Shaping a minibinder against the MurR helix-turn-helix domain

The target is the RpiR-type helix-turn-helix domain of MurR, a transcriptional regulator from Escherichia coli O157:H7. The binder is an 86-residue miniprotein. All structures and binding effects described here come from prediction, not from experiment.

Target sequence: MLYLTKIRNAESEFTENEQKIADFLRANVSELKSVSSRKMAKQLGISQSSIVKFAQKLGAQGFTELRMALIGEYSAS

Starting binder sequence: PVSDAEAIEYGLNTAESQEDYADFVRTDMRYLARWRFRGLPRRERAPLLEAIDALLAELEATGPDDEARRRELAAEITRILAAHER

The two are predicted to dock like this:
């Protein structure tokens, strides 16, 4: 199952911080190759661990896997 | 899917600053190890996390510029993680 589909399916149950992460990932596709969990956390005003845990909640090992997978999903669409 | 080795290499190699490098080691890699061992009993998990955390501390102290030592430490961490990768 695509990570974009997993996000859509779980979105009604996201916390405020999880929603910020999801919104950022969809709005900032061109930055996915370069954005670190640290920079994203600073931009969103949330903890870096929240971003890593968000990725793990979706079944990724961490933000690096989620980021690389999303790049592929957007490229294929 | 992305292997643990690929995710670690990508994160360490794409860090844009000393702060990004240190934070990736302290957070992203630390939580990766905890994720990988999440299904192990505490008695098995604890010594693995202790070994990983010691290597992570050394990796952070090494910094991004000593590429040979950095890669050696990352490879040892990856070897430990790979035994539980599924």
């Amino acid at each position: 199952m695509l990570y974009l589909t997993k996000i859509r399916n779980a979105e009604s149950e996201f916390t405020e911080n999880e929603q910020k992460i999801a919104d950022f990932l969809r709005a900032n596709v061109s930055e996915l190759k370069s954005v670190s969990s640290r920079k994203m956390a600073k931009q969103l005003g949330i903890s870096q661990s929240s971003i890593v845990k968000f990725a793990q909640k979706l079944g990724a090992q961490g933000f690096t896997e989620l980021r690389m997978a999303l790049i592929g999903e957007y490229s294929a669409s | 899917p992305v292997s643990d080795a690929e995710a670690i290499e990508y994160g360490l190699n794409t860090a844009e600053s000393q702060e990004d490098y240190a934070d990736f080691v302290r957070t992203d890699m630390r939580y990766l190890a905890r994720w990988r061992f999440r299904g192990l009993p505490r008695r098995e998990r604890a010594p693995l996390l202790e070994a990983i955390d010691a290597l992570l501390a050394e990796l952070e102290a090494t910094g991004p510029d000593d590429e040979a030592r950095r890669r050696e430490l990352a490879a040892e961490i990856t070897r430990i993680l790979a035994a539980h990768e599924r």

The starting binder meets the target mainly through its second helix. Toward one end, its acidic D20 and D23 form salt bridges with target R38, while E16, in the preceding loop, pairs with target K39. Midway along, binder T27 and D28 meet target Q48. Farther on, binder Y31, L32 and W35 cover a surface that includes target V52, Q56 and Q61. The first helix adds A7 and Y10, both resting against target T64. Each design below is compared with the parent sequence, meaning the best one so far.

1. The variant with F to R at position 24 and R to A at position 36, modelled in complex with the target, is seemingly a far weaker binder. In the parent sequence, both helix 2 residues make only glancing contact, F24 with target Q48 and T64, and R36 with target Q61. The variant cannot be placed reliably on the target. An arginine near target R67 may be repelled, but the two swaps cannot be judged separately. Neither is kept.

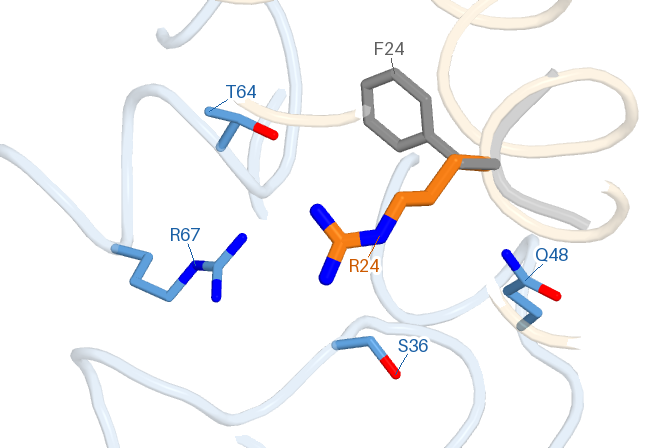
F to R at position 24, laid onto the parent's pose, with the old side chain gray, the new one orange, and target S36, Q48, T64 and R67 blue. Throughout, dashed lines are the polar contacts of just the one model drawn; the description keeps to bonds found in a majority of the models.

2. Should T be swapped to V at position 27, recognition of the target is predicted to continue about unaltered. This helix 2 threonine lies against target Q48 and S49, and valine, similar in shape, retains the Q48 contact. The hydroxyl therefore seems to add little. The parent sequence keeps T27.

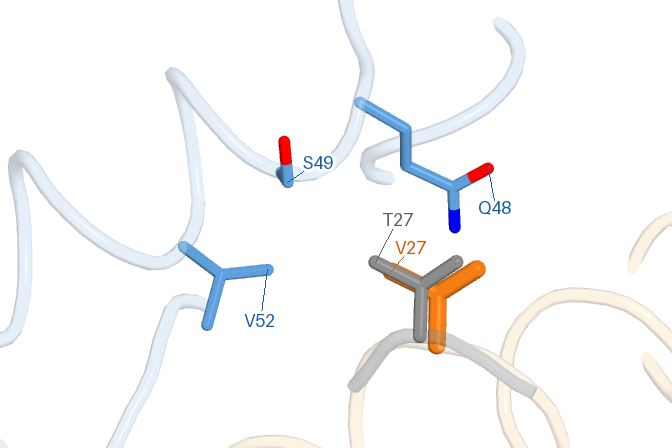
T to V at position 27, beside target Q48, S49 and V52.

3. Predicted outcome of D to E at position 28 with L to I at position 32: a more stable complex. Binder D28 hydrogen-bonds to target S37 and Q48. Glutamate, one methylene longer, reaches a different site, lying against target V52, G62, F63 and T64 and hydrogen-bonding to the backbone of F63 and T64 and to the T64 side chain. Backbone amides at the start of a helix, as here, are good partners for a carboxylate. Binder I32 touches target Q61 just as leucine does, while binder S3 and D20 gain hydrogen bonds to target Q61 and S36, respectively. The contacts change most at position 28, but neither swap is tested alone. Both are carried forward.

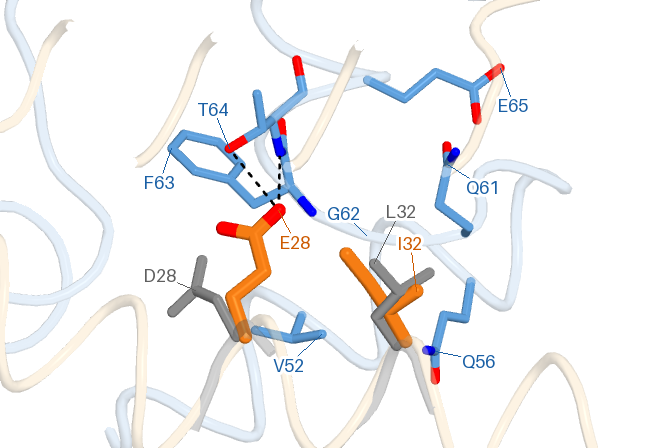
D to E at position 28 and L to I at position 32, with target V52, Q56 and Q61 through E65.

4. The design with E to D at position 19 and E to I at position 28 is, as modelled, a much weaker binder. In the parent sequence, E19 rests on target R38 and E28 bonds to target F63 and T64. The variant has no dependable binding geometry. Isoleucine's side chain cannot accept hydrogen bonds, which is a plausible cause, though shortening residue 19 may also matter. Both swaps are dropped.

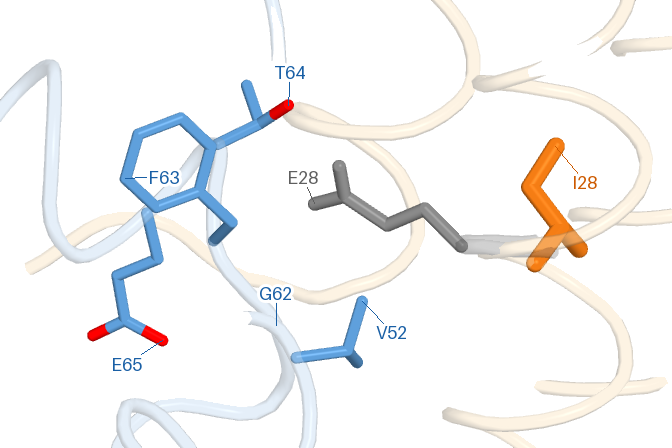
E to I at position 28, overlaid on the parent's pose near target V52, G62, F63 and T64.

5. Should D be changed to K at position 20, recognition is expected to deteriorate sharply. Binder D20, in helix 2, hydrogen-bonds to target S36 and forms salt bridges with target R38 and K39. With lysine, no convincing complex emerges, probably because a positive charge now faces a basic patch. D20 stays.

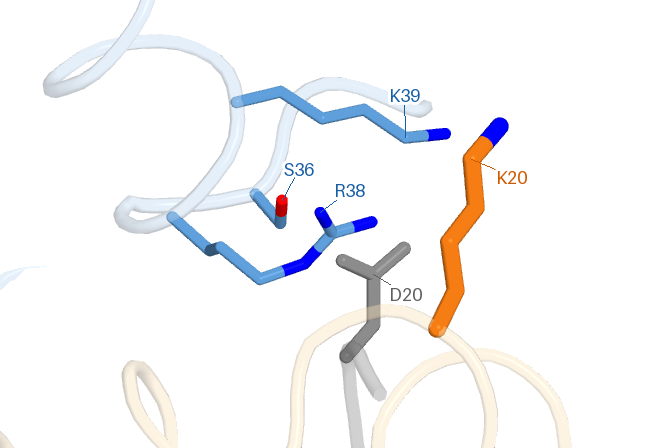
D to K at position 20, set on the parent's pose beside target S36, R38 and K39.

6. Computed outcome of S to T at position 3 with A to F at position 7: a greatly destabilized complex. In the parent sequence, loop residue S3 makes a backbone hydrogen bond to target Q61, and A7 in helix 1 touches target T64. The variant's placement is too uncertain to assign contacts. A phenyl ring may be too large for the space, although the threonine could share the blame. Neither swap is retained.

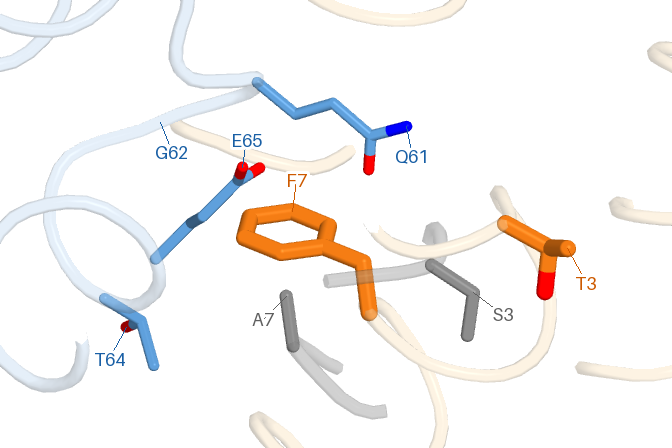
S to T at position 3 and A to F at position 7, near target Q61, G62, T64 and E65.

7. The variant with E to R at position 28, modelled with the target, appears to bind far more weakly. Binder E28 accepts hydrogen bonds from the backbone of target F63 and T64, whereas the arginine variant finds no trustworthy fit. Arginine is longer, positive and a hydrogen-bond donor, so this single swap supports the inference that the site favors an acceptor. E28 remains.

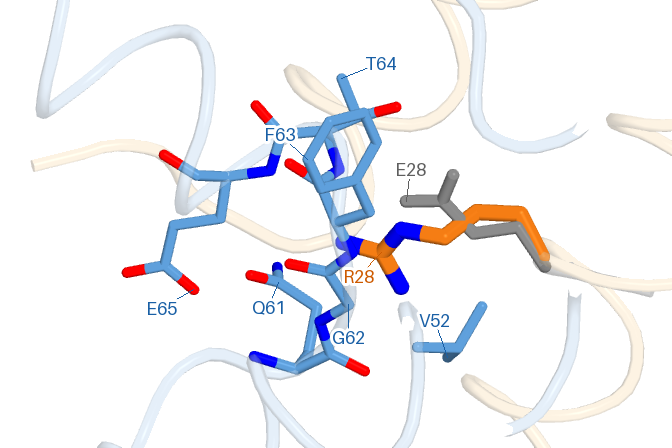
E to R at position 28, superposed on the parent's pose with target V52 and Q61 through E65.

8. Should Y be swapped to L at position 31, recognition is predicted to improve. The helix 2 tyrosine lies across target S49, V52 and K53, with a backbone hydrogen bond to target Q56. Leucine keeps all of these except the K53 contact, and binder A7 eases away from target T64. The contacts alone do not explain the gain, but a compact aliphatic group may fit this surface better than a ring. L31 enters the parent sequence.

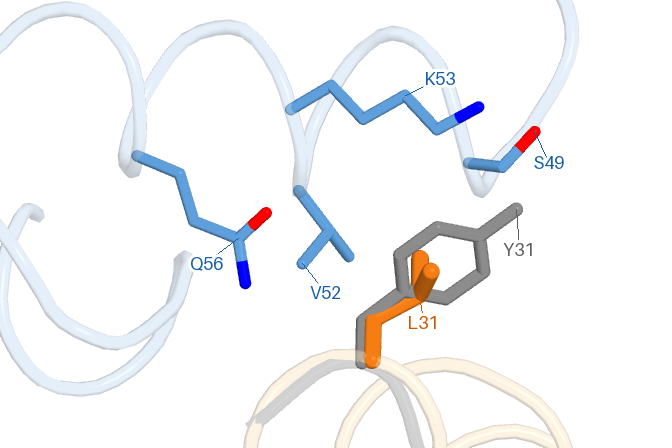
Y to L at position 31, against target S49, V52, K53 and Q56.

9. Expected outcome of I to F at position 32: a much less stable complex. Either side chain rests on target Q61, but with phenylalanine, binder E28 loses its packing against target G62 and T64, and binder D23 loses its packing against target Q48. The bulkier ring may shift helix 2 and loosen contacts some way off. I32 is kept.

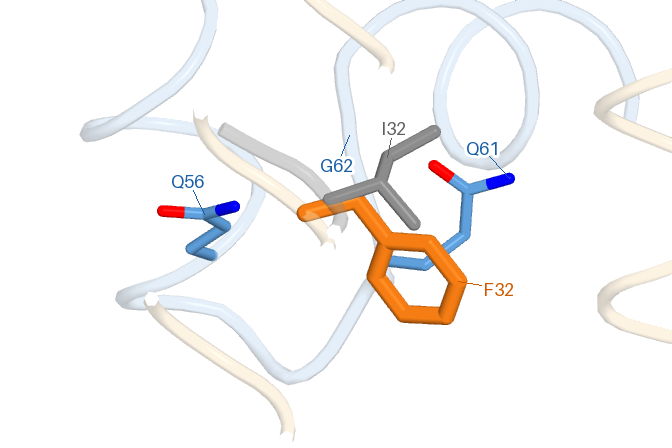
I to F at position 32, next to target Q56, Q61 and G62.

10. The design with A to I at position 7, modelled in the complex, is seemingly a stronger binder. In the current parent sequence, alanine only grazes target Q61, T64 and E65. Isoleucine settles against each of them, apparently filling a gap beneath helix 1, and this seems to outweigh the loss of a hydrogen bond between binder D4 and target Q61. I7 is carried forward.

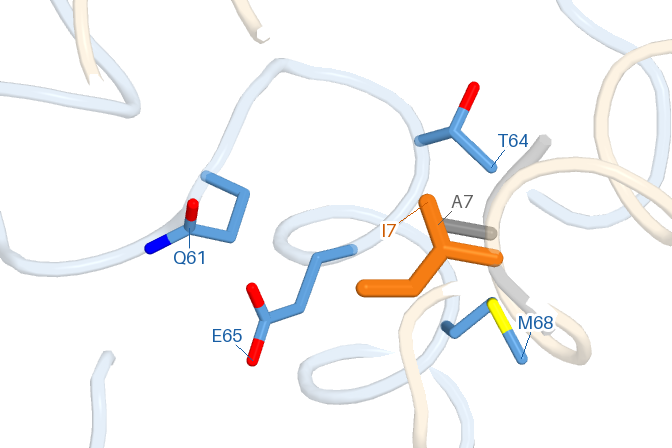
A to I at position 7, with target Q61, T64, E65 and M68.

11. Should L be changed to F at position 31, predicted recognition deteriorates greatly. Phenylalanine still touches target S49 and V52 but lacks the backbone hydrogen bond to target Q56. Binder E19, E28 and R36 also lose contacts with target R38, V52 and Q61, respectively, although binder D4 regains its bond to Q61. The ring probably disturbs the seating of helix 2. The swap is discarded.

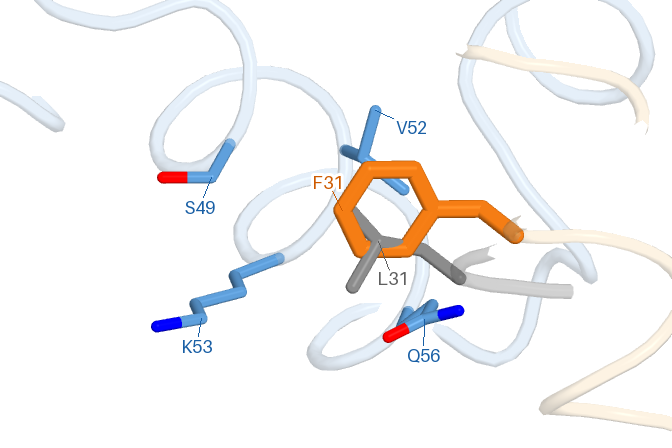
L to F at position 31, facing target S49, V52, K53 and Q56.

12. Predicted outcome of E to P at position 16: a complex of about the same stability. The loop glutamate hydrogen-bonds to target S34 and forms a salt bridge with target K39, while proline merely brushes S34. Polar contacts at an interface's edge compete with water and may be worth little, or proline may compensate by stiffening the loop. The parent sequence keeps E16.

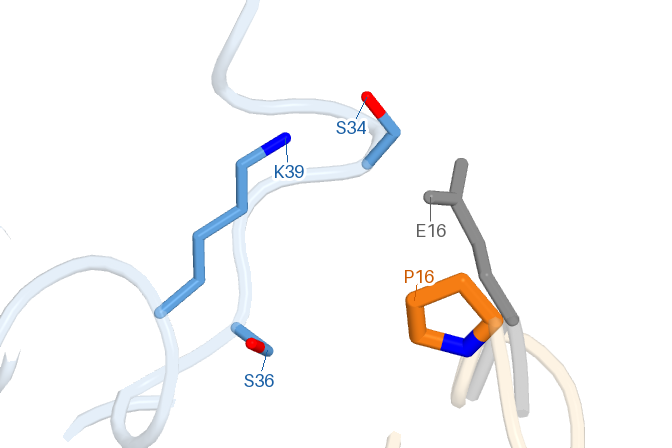
E to P at position 16, near target S34, S36 and K39.

13. The variant with L to I at position 31 is modelled as a far weaker binder. Isoleucine holds on to target V52 but loses leucine's contact with target S49 and its backbone bond to Q56. Binder Y10, T14 and T27 lose contacts too, while binder D4 and F24 gain some. The two side chains are isomers, so shape is the likely cause: isoleucine branches closer to the backbone. L31 stays.

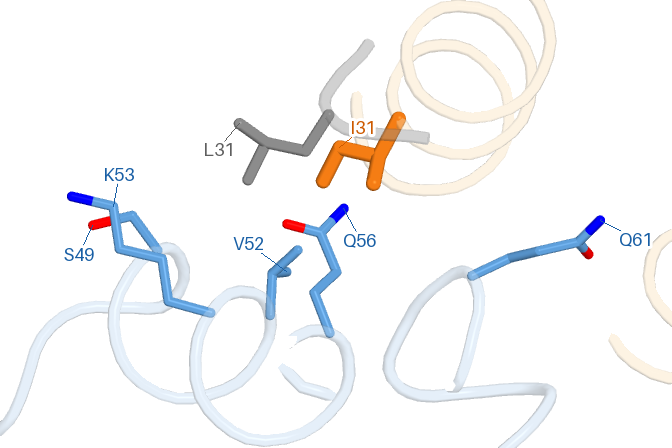
L to I at position 31, among target S49, V52, K53, Q56 and Q61.

14. Should L be swapped to Y at position 31, recognition is expected to fall steeply. This restores the starting residue, now alongside I7. Of leucine's partners, target S49, V52 and Q56, tyrosine retains only V52. Binder Y10, T27 and E28 each lose some packing, while binder F24 comes against target T64. Again, a ring seems to seat the helix less well. The parent sequence is unchanged.

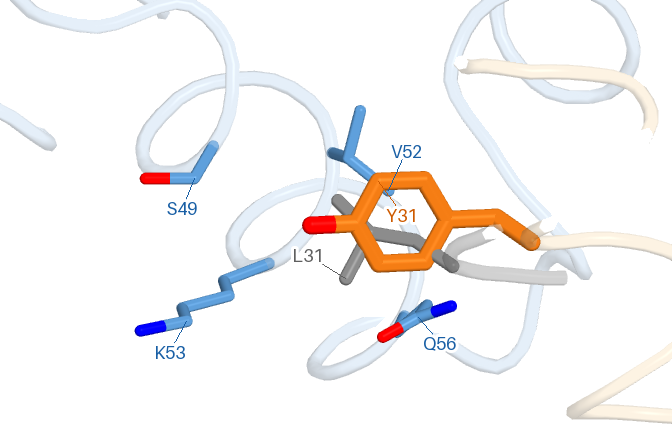
L to Y at position 31, beside target S49, V52, K53 and Q56.

15. Computed outcome of G to A at position 11 with L to Y at position 31: a strongly destabilized complex. In helix 1, G11 scarcely reaches target T64 and R67, whereas alanine rests on T64. Tyrosine here keeps leucine's contacts and adds target K53, though binder T27 leaves target Q48. The contacts do not account for so large a drop. Tyrosine alone already fares poorly, so alanine's own effect is unclear, beyond its failure to rescue the design. Neither swap is kept.

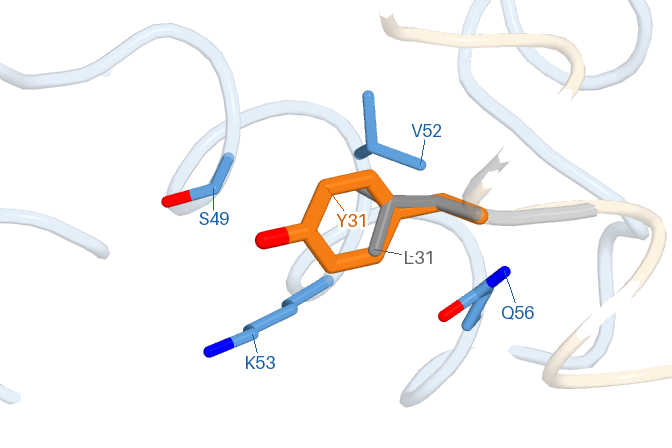
The L to Y swap at position 31 in this paired design, with target S49, V52, K53 and Q56.

16. The design with H to N at position 84, modelled with the target, is seemingly a much weaker binder. Neither residue, in the binder's C-terminal loop, makes lasting contact with the target. However, nearby binder R86 loses its salt bridge to target E65 and its contact with Q61, and binder Y10 leaves target R67, while binder D4 gains a bond to target Q61. Histidine may act indirectly by positioning the tail. H84 is retained.

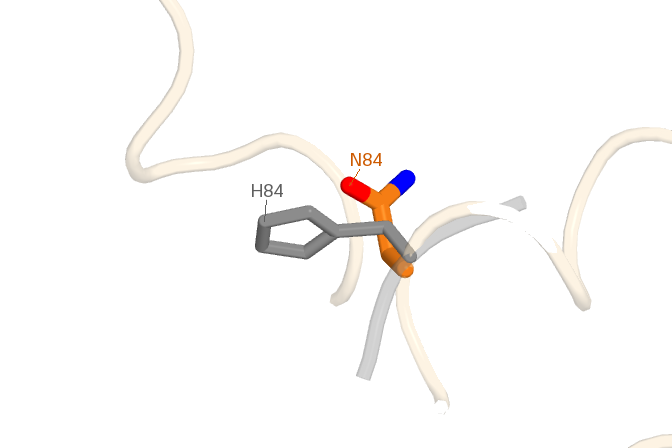
H to N at position 84, with no target residue close enough to be drawn.

The best design overall is design 10, which is predicted to bind far better than the start, in a confidently modelled interface. It carries A to I at position 7, D to E at position 28, Y to L at position 31 and L to I at position 32.

Final binder sequence: PVSDAEIIEYGLNTAESQEDYADFVRTEMRLIARWRFRGLPRRERAPLLEAIDALLAELEATGPDDEARRRELAAEITRILAAHER

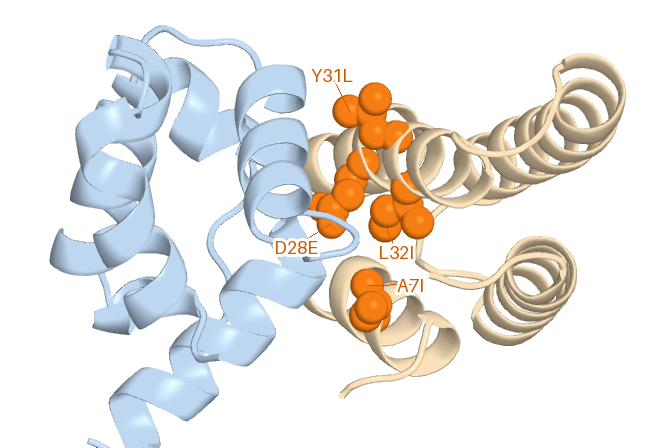
The whole final complex, with the target pale blue, the binder pale orange and the side chains that differ from the start as orange spheres.

Against this target, the predictions favor two acidic anchors on the binder's second helix. One is glutamate at position 28, reaching the backbone of target F63 and T64. The other is aspartate at position 20, which joins binder D23 in pairing with target R38. A positive charge at either anchor is strongly disfavored.

Around these anchors, the predictions favor aliphatic side chains of particular shapes: isoleucine at binder position 7 against target Q61, T64 and E65, leucine at 31 against target S49 and V52, and isoleucine over phenylalanine at 32. They argue against aromatic rings or isoleucine at 31 and, less certainly, against phenylalanine at 7. Binder positions 16 and 27 tolerate the swaps tried, whereas H84 appears worth preserving even without a steady target contact of its own.